# A nanobody against an RT0821/Lpp0805 family surface protein

A tryptophan in a strand near the C terminus is the most distinctive residue of this site. The target is an RT0821/Lpp0805 family surface protein from Niveibacterium, possibly one domain of it, and the binder is a nanobody (VHH). All structures here are computer models, and every effect on binding is predicted from them, not measured.

Target sequence: MQVRRFTYMCALGLVLGAQQAAAFNIQFASEVPSAHFSEADRATHEQMLRTLLATAPDGKRMSWDNPGTRSGGAAVARRTTAQQGKRCRDVQIKTYFRALKADNTMRACQGEDGNWTLAN

Starting nanobody: QVQLVESGGGLVQAGGSLRLSCAASGFTFSVWRMEWYRQAPGKEREGVAAIDKDGHGTRYADSVKGRFTISRDNAKNTVYLQMNSLKPEDTAVYYCNVLVGPDIFSSKQYWGQGTQVTVSA

Folding the sequences together gives this model.
């Protein structure tokens, strides 16, 4: 399984240099499972993430699976803190589409509108 | 209003070279990786090259390694694809792409209009 951060900050995932993680420091977006989700599966995935970030305790896993499309996702939130007056959480997101898999962790903060956006 | 505008395509004979450019706007270019894709008639769109935000990490499809070079100029918000030793099978519409997500729920790929590359035998 490739362990690579290819979200919006993938250069920051190169801390190990030329090690196995660094050898996979870039992945085409077309290799990311979420790029292939049907409209319905994308809506399910986004609803799961919104519910997870808003309501799940740290360490509690949520998931969805659609055998008909061979798609699914799971996530866990951790390290909930306040930053600059905003509630922020680390979220690890795993996805699959057929044989494609991804495992990404990012930090998100909740704005005044209730929406979650990427943090540094 | 993410916009990507490709240019530099054209007709070239096998063995020739072309340099594609993609001018980007509507997002903070210097913090996002950029990618080139292509789509030949009757084929699915395929990844060609990718470059990380600072230009140090790159990836190429096996079919273009050693012939194509991706680069970027963050001061000009532009990503480039230098294509050397072109072959007829490189004939395709070439697209530049970025995955940008201001909301973690709503990350989306954005595409340019594409630029046609035609390599004659």
């Amino acid at each position: 399984m490739q362990v690579r951060r290819f979200t919006y900050m993938c250069a920051l995932g190169l801390v190990l240099g030329a090690q196995q993680a660094a050898a996979f420091n870039i992945q085409f977006a077309s290799e990311v499972p979420s790029a292939h989700f049907s409209e319905a599966d994308r809506a399910t995935h986004e609803q799961m993430l919104r519910t997870l970030l808003a309501t799940a305790p740290d360490g509690k896993r949520m998931s969805w699976d659609n055998p008909g499309t061979r798609s699914g996702g799971a996530a866990v939130a951790r390290r909930t803190t306040a930053q600059q007056g905003k509630r922020c959480r680390d979220v690890q997101i795993k996805t699959y589409f057929r044989a494609l898999k991804a495992d990404n962790t990012m930090r998100a903060c909740q704005g005044e509108d209730g929406n979650w956006t990427l943090a540094n | 209003q993410v916009q990507l505008v490709e240019s530099g395509g054209g007709l070239v004979q096998a063995g020739g070279s072309l340099r594609l450019s993609c001018a980007a706007s509507g997002f903070t270019f210097s913090v996002w990786r950029m990618e080139w894709y292509r789509q030949a008639p009757g084929k699915e769109r395929e990844g060609v090259a990718a470059i990380d935000k600072d230009g140090h990490g790159t990836r190429y499809a096996d079919s273009v390694k050693g012939r194509f070079t991706i680069s970027r100029d963050n001061a000009k918000n532009t990503v480039y694809l230098q294509m050397n030793s072109l072959k007829p099978e490189d004939t395709a519409v070439y697209y530049c792409n970025v995955l940008v997500g201001p909301d973690i729920f709503s990350s989306k790929q954005y595409w340019g209009q594409g630029t046609q590359v035609t390599v004659s035998a």

Numbering is sequential along each chain, with no antibody scheme applied. Each step mutates the template, meaning the best design so far, and is compared with it. The first template is the starting nanobody, which has no reliable modelled placement on the target.

## The CDR3 and CDR2 loops

The first step, G101N/F105E, leaves the modelled interface about level. In CDR3, an amide replaces a flexible glycine and an acid replaces an aromatic ring. The binder's position remains uncertain, so there are no contacts to interpret, and neither mutation is kept.

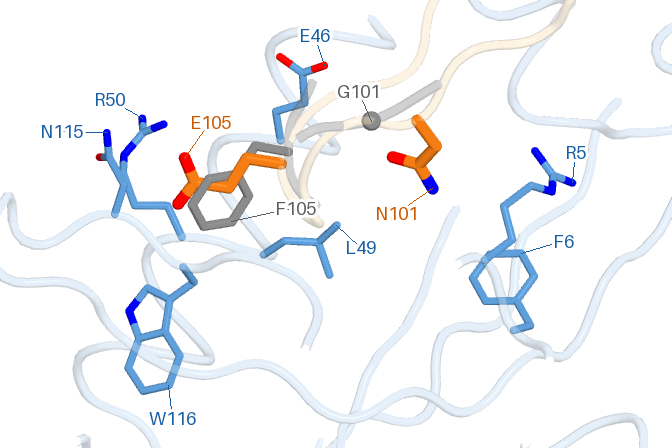
G101N/F105E near target Glu46, Leu49, Arg50 and Trp116, with old side chains gray, new ones orange and target residues blue. Throughout, dashed lines are the polar contacts of just the one model drawn; the text follows the consensus of the predictions, so the two can differ.

L99D/S107D is computed to be unfavorable. It adds two negative charges to CDR3, one in place of a hydrophobic leucine. Neither design docks convincingly, so the cause is unclear, and the template stays.

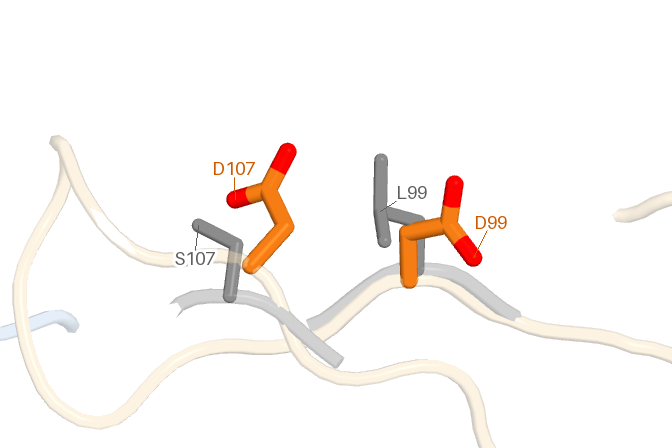
L99D/S107D, with the old binder laid onto the new pose and no target residue close enough to draw.

With L99I/P102L the prediction hardly moves. Position 99 stays aliphatic, and CDR3 trades a constraining proline for leucine. No dependable pose emerges, and the pair is dropped.

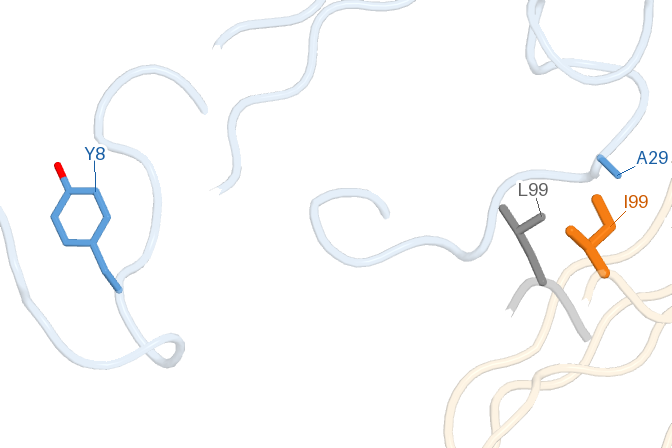
L99I near target Tyr8 and Ala29.

D52N/D54N is also computed to be neutral. It removes two negative charges from CDR2 while nearly preserving side-chain shape. The binder is still unplaced, and the starting sequence remains the template.

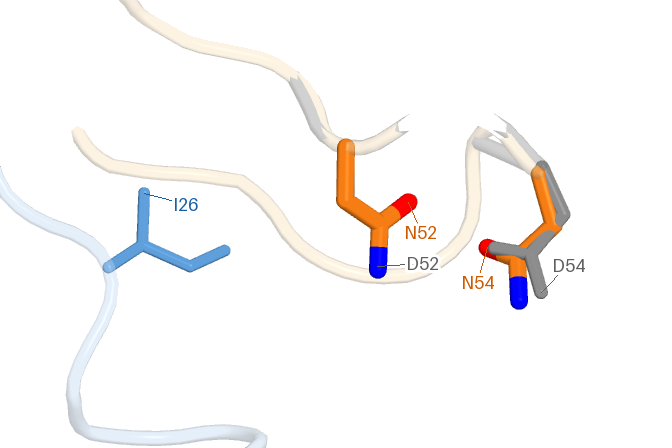
D52N/D54N near target Ile26, with the old binder laid onto the new pose.

## The framework face and neighboring CDR2

G47P/L99V is computed to be favorable and becomes the template. The binder now takes a defined pose, with framework Pro47 resting against Phe28 in a target loop, while Val99 in CDR3 has no consistent contact. Proline offers the aromatic ring a nonpolar surface that glycine lacks. That may help seat the binder, although the two mutations cannot be separated.

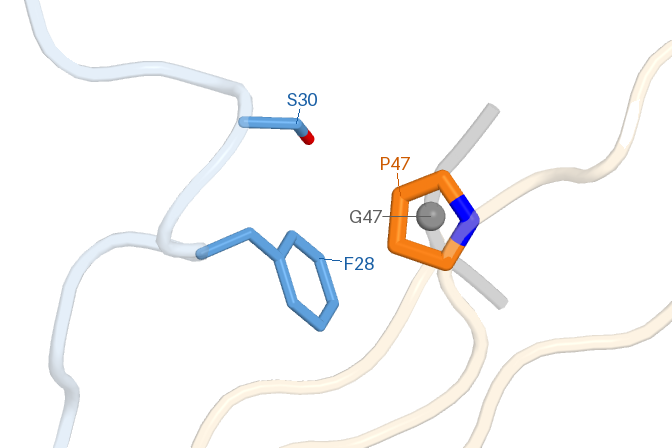
G47P beside target Phe28 and Ser30.

The modelled interface deteriorates with D52Y. The template's Asp52, in CDR2, only grazes target Ile26, and with tyrosine there the pose becomes unreliable. A large, rigid ring may fit poorly at this spot, or the lost carboxylate may matter. Asp52 stays.

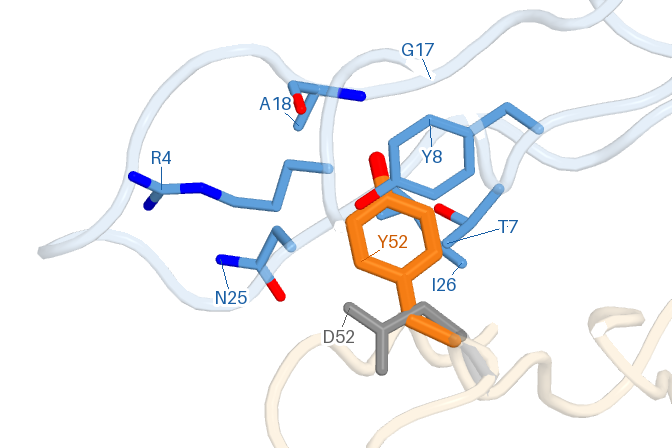
D52Y, laid onto the template's pose, near target residues including Asn25 and Ile26.

## CDR3 between helix and strand

D103I/S107R is computed to be unfavorable and is discarded. In the template, binder Asp103 forms a salt bridge with Arg50 on a target helix and lies against target Trp116, whereas Ser107 has no lasting contact. The variant loses its defined placement. Isoleucine cannot pair with arginine, which is a plausible cause, but the new Arg107 could also contribute.

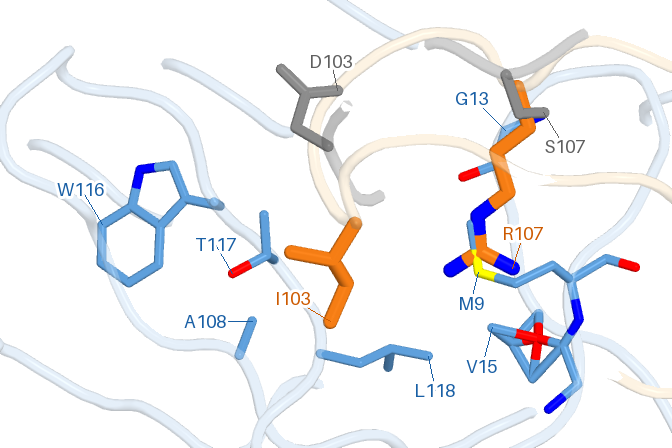
D103I/S107R, laid onto the template's pose, near target Trp116, Thr117 and Leu118.

F105L makes little difference to the modelled interface. Binder Phe105 covers target Leu49, Leu53 and Trp116, and leucine reaches the same residues plus Arg50. Elsewhere, binder Tyr37 gains contact with target Ser30, including a hydrogen bond to its backbone. This hydrophobic patch apparently accepts an aliphatic side chain as readily as a phenyl ring. The template keeps Phe105.

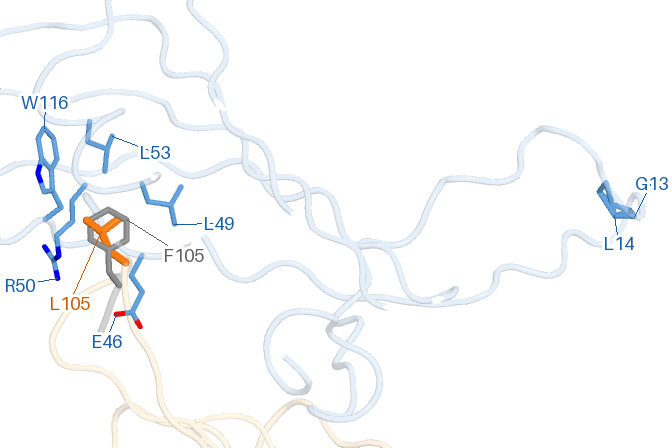
F105L among target Glu46, Leu49, Arg50, Leu53 and Trp116.

For I51L/F105W, the computed effect is unfavorable. Ile51 in CDR2 only brushes target Ile26, Phe105 occupies the patch just described, and with both replaced the binder cannot be placed reliably. Tryptophan may be too large for a space that accepts phenylalanine and leucine, though Leu51 may share the responsibility. Neither is kept.

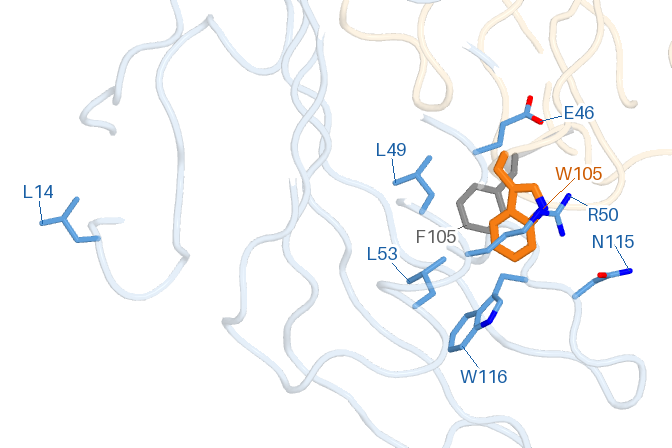
F105W near target Leu49, Arg50, Leu53 and Trp116.

## The framework and the flanks of CDR3

P47N/P102R comes out about even in the prediction. Asn47 gives up the proline's contact with target Phe28. Where Pro102 lightly touches target Asn115 and Thr117, Arg102 makes a backbone-to-backbone hydrogen bond with Leu118. The binder sits in a different pose, so this reads as an alternative arrangement and says little about either side chain in the original one. The template is unchanged.

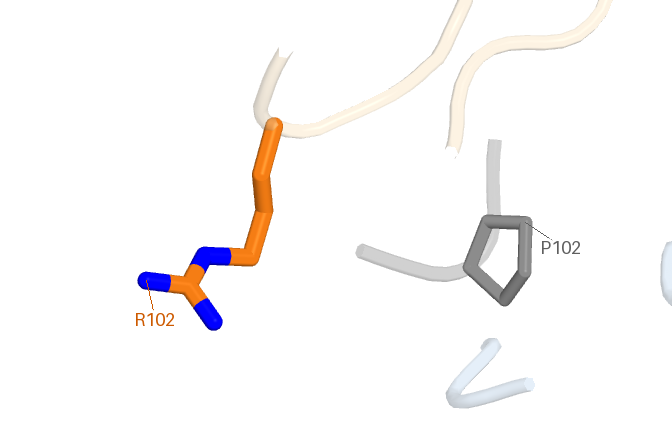
P102R, with the old binder laid onto the new pose and no target residue close enough to draw.

The modelled interface holds roughly steady with I104E/S107H. Binder Ile104 lies against target Met106, Thr117 and Leu118 and pairs its backbone with Trp116. Glu104 retains only the Leu118 contact, while His107 skims target Arg42 and Glu46. As the pose shifts, binder Tyr37 picks up target Ser30 and binder Phe105 meets target Met106, perhaps offsetting the losses. The pair is not carried forward.

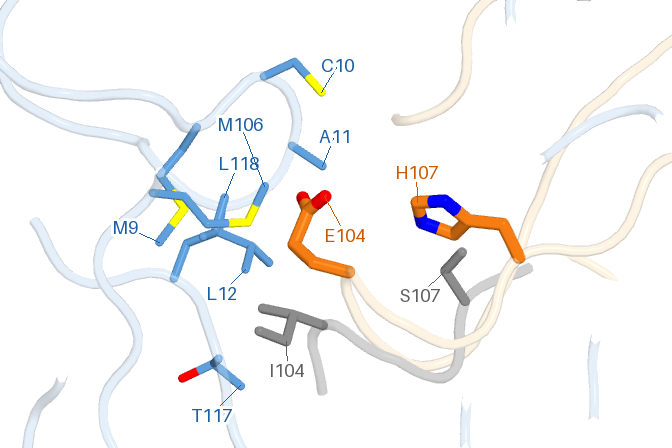
I104E/S107H near target residues including Met106, Thr117 and Leu118.

## CDR3 position 107 and CDR2

With S107T the modelled interface improves greatly, and this variant becomes the template. Neither serine nor threonine holds a steady target contact, so the changes lie elsewhere. Binder Val31 meets target Leu118, binder Lys53 hydrogen-bonds to target Asn120, and binder Phe105 reaches target Glu46, while binder Ile104 leaves target Met106. Threonine's branched side chain may restrict CDR3 to a helpful shape, but the contacts do not establish this.

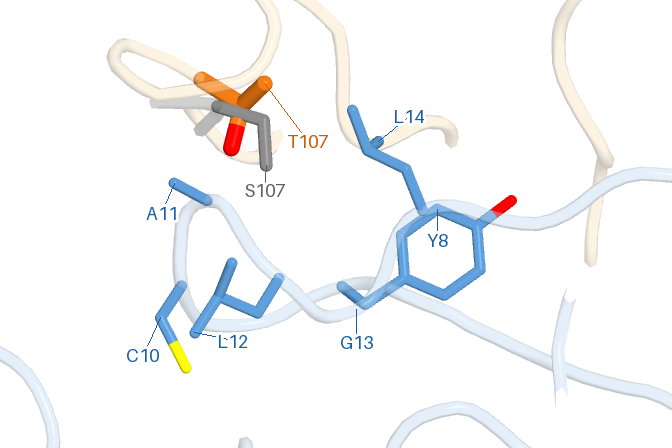
S107T with target Tyr8 and Cys10 through Leu14.

D52L/D54R is computed to be strongly unfavorable and is set aside. Leu52 sits more firmly against target Ile26 than aspartate does, and position 54 stays clear of the target. The pose shifts, letting binder Tyr37 and Arg59 hydrogen-bond to the backbones of target Ser30 and Ile26, but the Val31, Lys53 and Phe105 contacts gained with Thr107 all disappear. Changing CDR2's charge and bulk may disturb its seating by more than the extra hydrophobic contact repays.

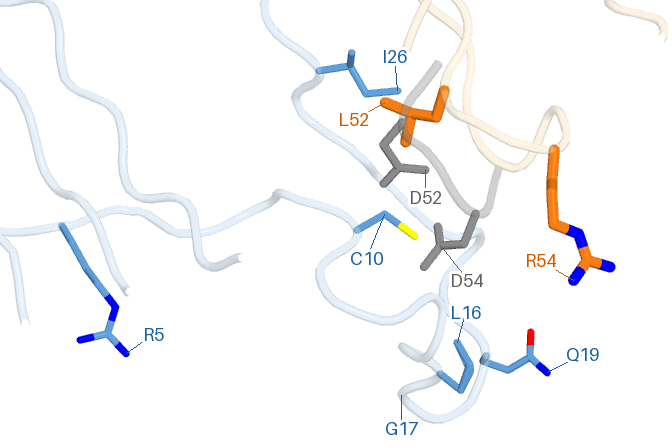
D52L/D54R near target residues including Gln19 and Ile26.

The modelled interface deteriorates sharply under I51L/T107N. Local contacts do not explain it: Leu51 brushes target Ile26 as isoleucine does, and Asn107 makes no steady contact. The pose shifts, returning binder Ile104 to target Met106 and breaking the bond from binder Lys53 to target Asn120. Both mutations remove a β-branched residue, so altered loop shape is a possible cause. Ile51 and Thr107 stay.

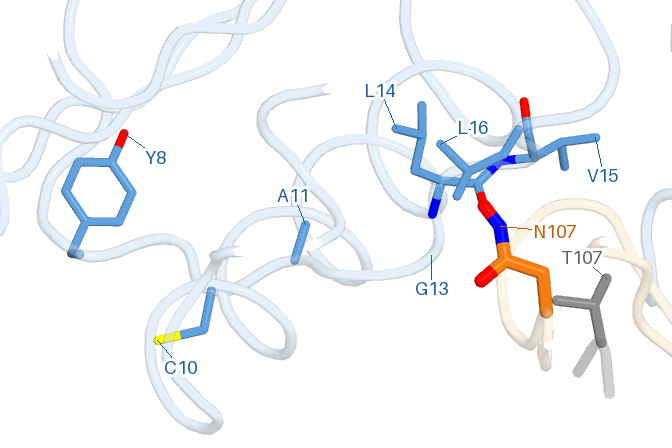
T107N near target Tyr8, Cys10, Ala11 and Gly13 through Leu16.

## The target's strands and the framework face

V99N/I104F is computed to be strongly favorable and gives a new template. Asn99 just reaches target Ala29, where valine has no steady contact. Ile104 lies along target Trp116, Thr117 and Leu118. Phe104 lets go of Thr117 but extends to Leu53, Ile93, Met106 and Ala108, while keeping the backbone hydrogen bond to Trp116. The ring seems to fill a hydrophobic pocket between helix and strands, a likely source of the gain, although it is not tested without Asn99.

Elsewhere, binder His56 pairs its backbone with target Phe24, and binder Ser106 touches and hydrogen-bonds to target Glu46. Binder Val31 and Trp32 leave target Leu118, and binder Phe105 leaves target Trp116.

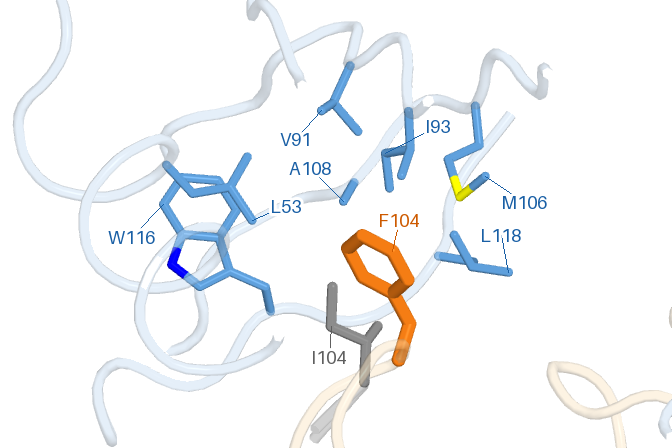
I104F among target Leu53, Val91, Ile93, Met106, Ala108, Trp116 and Leu118.

With P47L/A49L, the modelled interface deteriorates severely. In the template's framework, Pro47 rests on target Phe28 and Ala49 barely reaches it. With leucine at both positions, no reliable pose remains. The added bulk may crowd Phe28 or distort the framework, and neither mutation is kept.

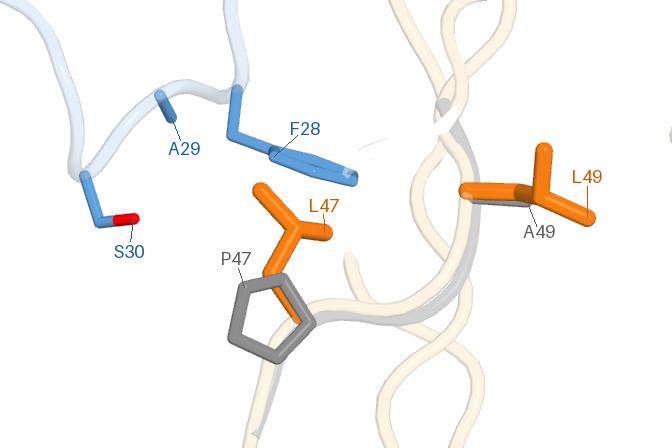
P47L/A49L, laid onto the template's pose, near target Phe28, Ala29 and Ser30.

## The complete interface

The best design overall carries G47P/L99N/I104F/S107T. Its modelled interface is greatly improved over the start and is predicted with confidence.

Final nanobody: QVQLVESGGGLVQAGGSLRLSCAASGFTFSVWRMEWYRQAPGKEREPVAAIDKDGHGTRYADSVKGRFTISRDNAKNTVYLQMNSLKPEDTAVYYCNVNVGPDFFSTKQYWGQGTQVTVSA

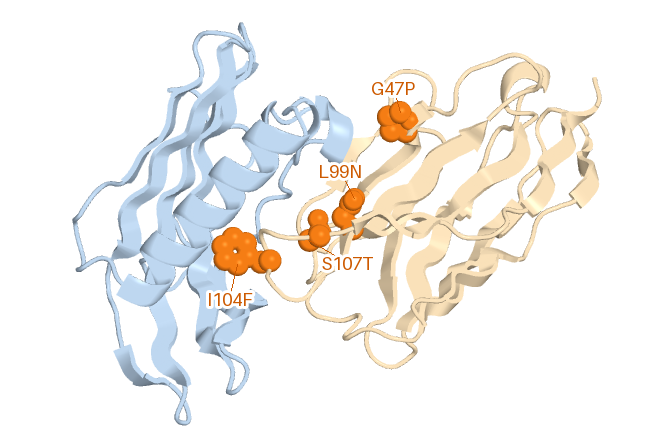
The whole final complex, with the target pale blue, the binder pale orange and side chains that differ from the start as orange spheres.

## What the predictions favor

Between the target's helix and strands, the predictions favor a hydrophobic CDR3 tip with polar residues on either side. Binder Phe104 fills the pocket beside Trp116 and bonds to that residue's backbone. Position 105 needs a moderately sized hydrophobe against target Leu49 and Leu53, with phenylalanine and leucine comparable where tested. Binder Asp103 supplies an acid for target Arg50, and Ser106 a small hydrogen-bonding side chain for target Glu46. Threonine is preferred at 107, despite having no steady contact of its own.

Along the target's loop from Phe24 to Phe28, the predictions favor backbone pairing and compact side chains. Binder His56 and Thr58 bond to the loop's backbone, as does Arg33. Binder Pro47 and Ala50 leave room for target Phe28, flanked by Glu35 and Arg59, and Arg59 also forms a salt bridge with target Glu31. Nearby, binder Lys53 hydrogen-bonds to target Asn120.

The models argue against tyrosine at binder position 52. With less certainty, because these mutations come in pairs, they also discourage leucines at 47, 49 and 51, the D52L/D54R combination, loss of the acid at 103, tryptophan at 105, and aspartate, arginine or asparagine at 107.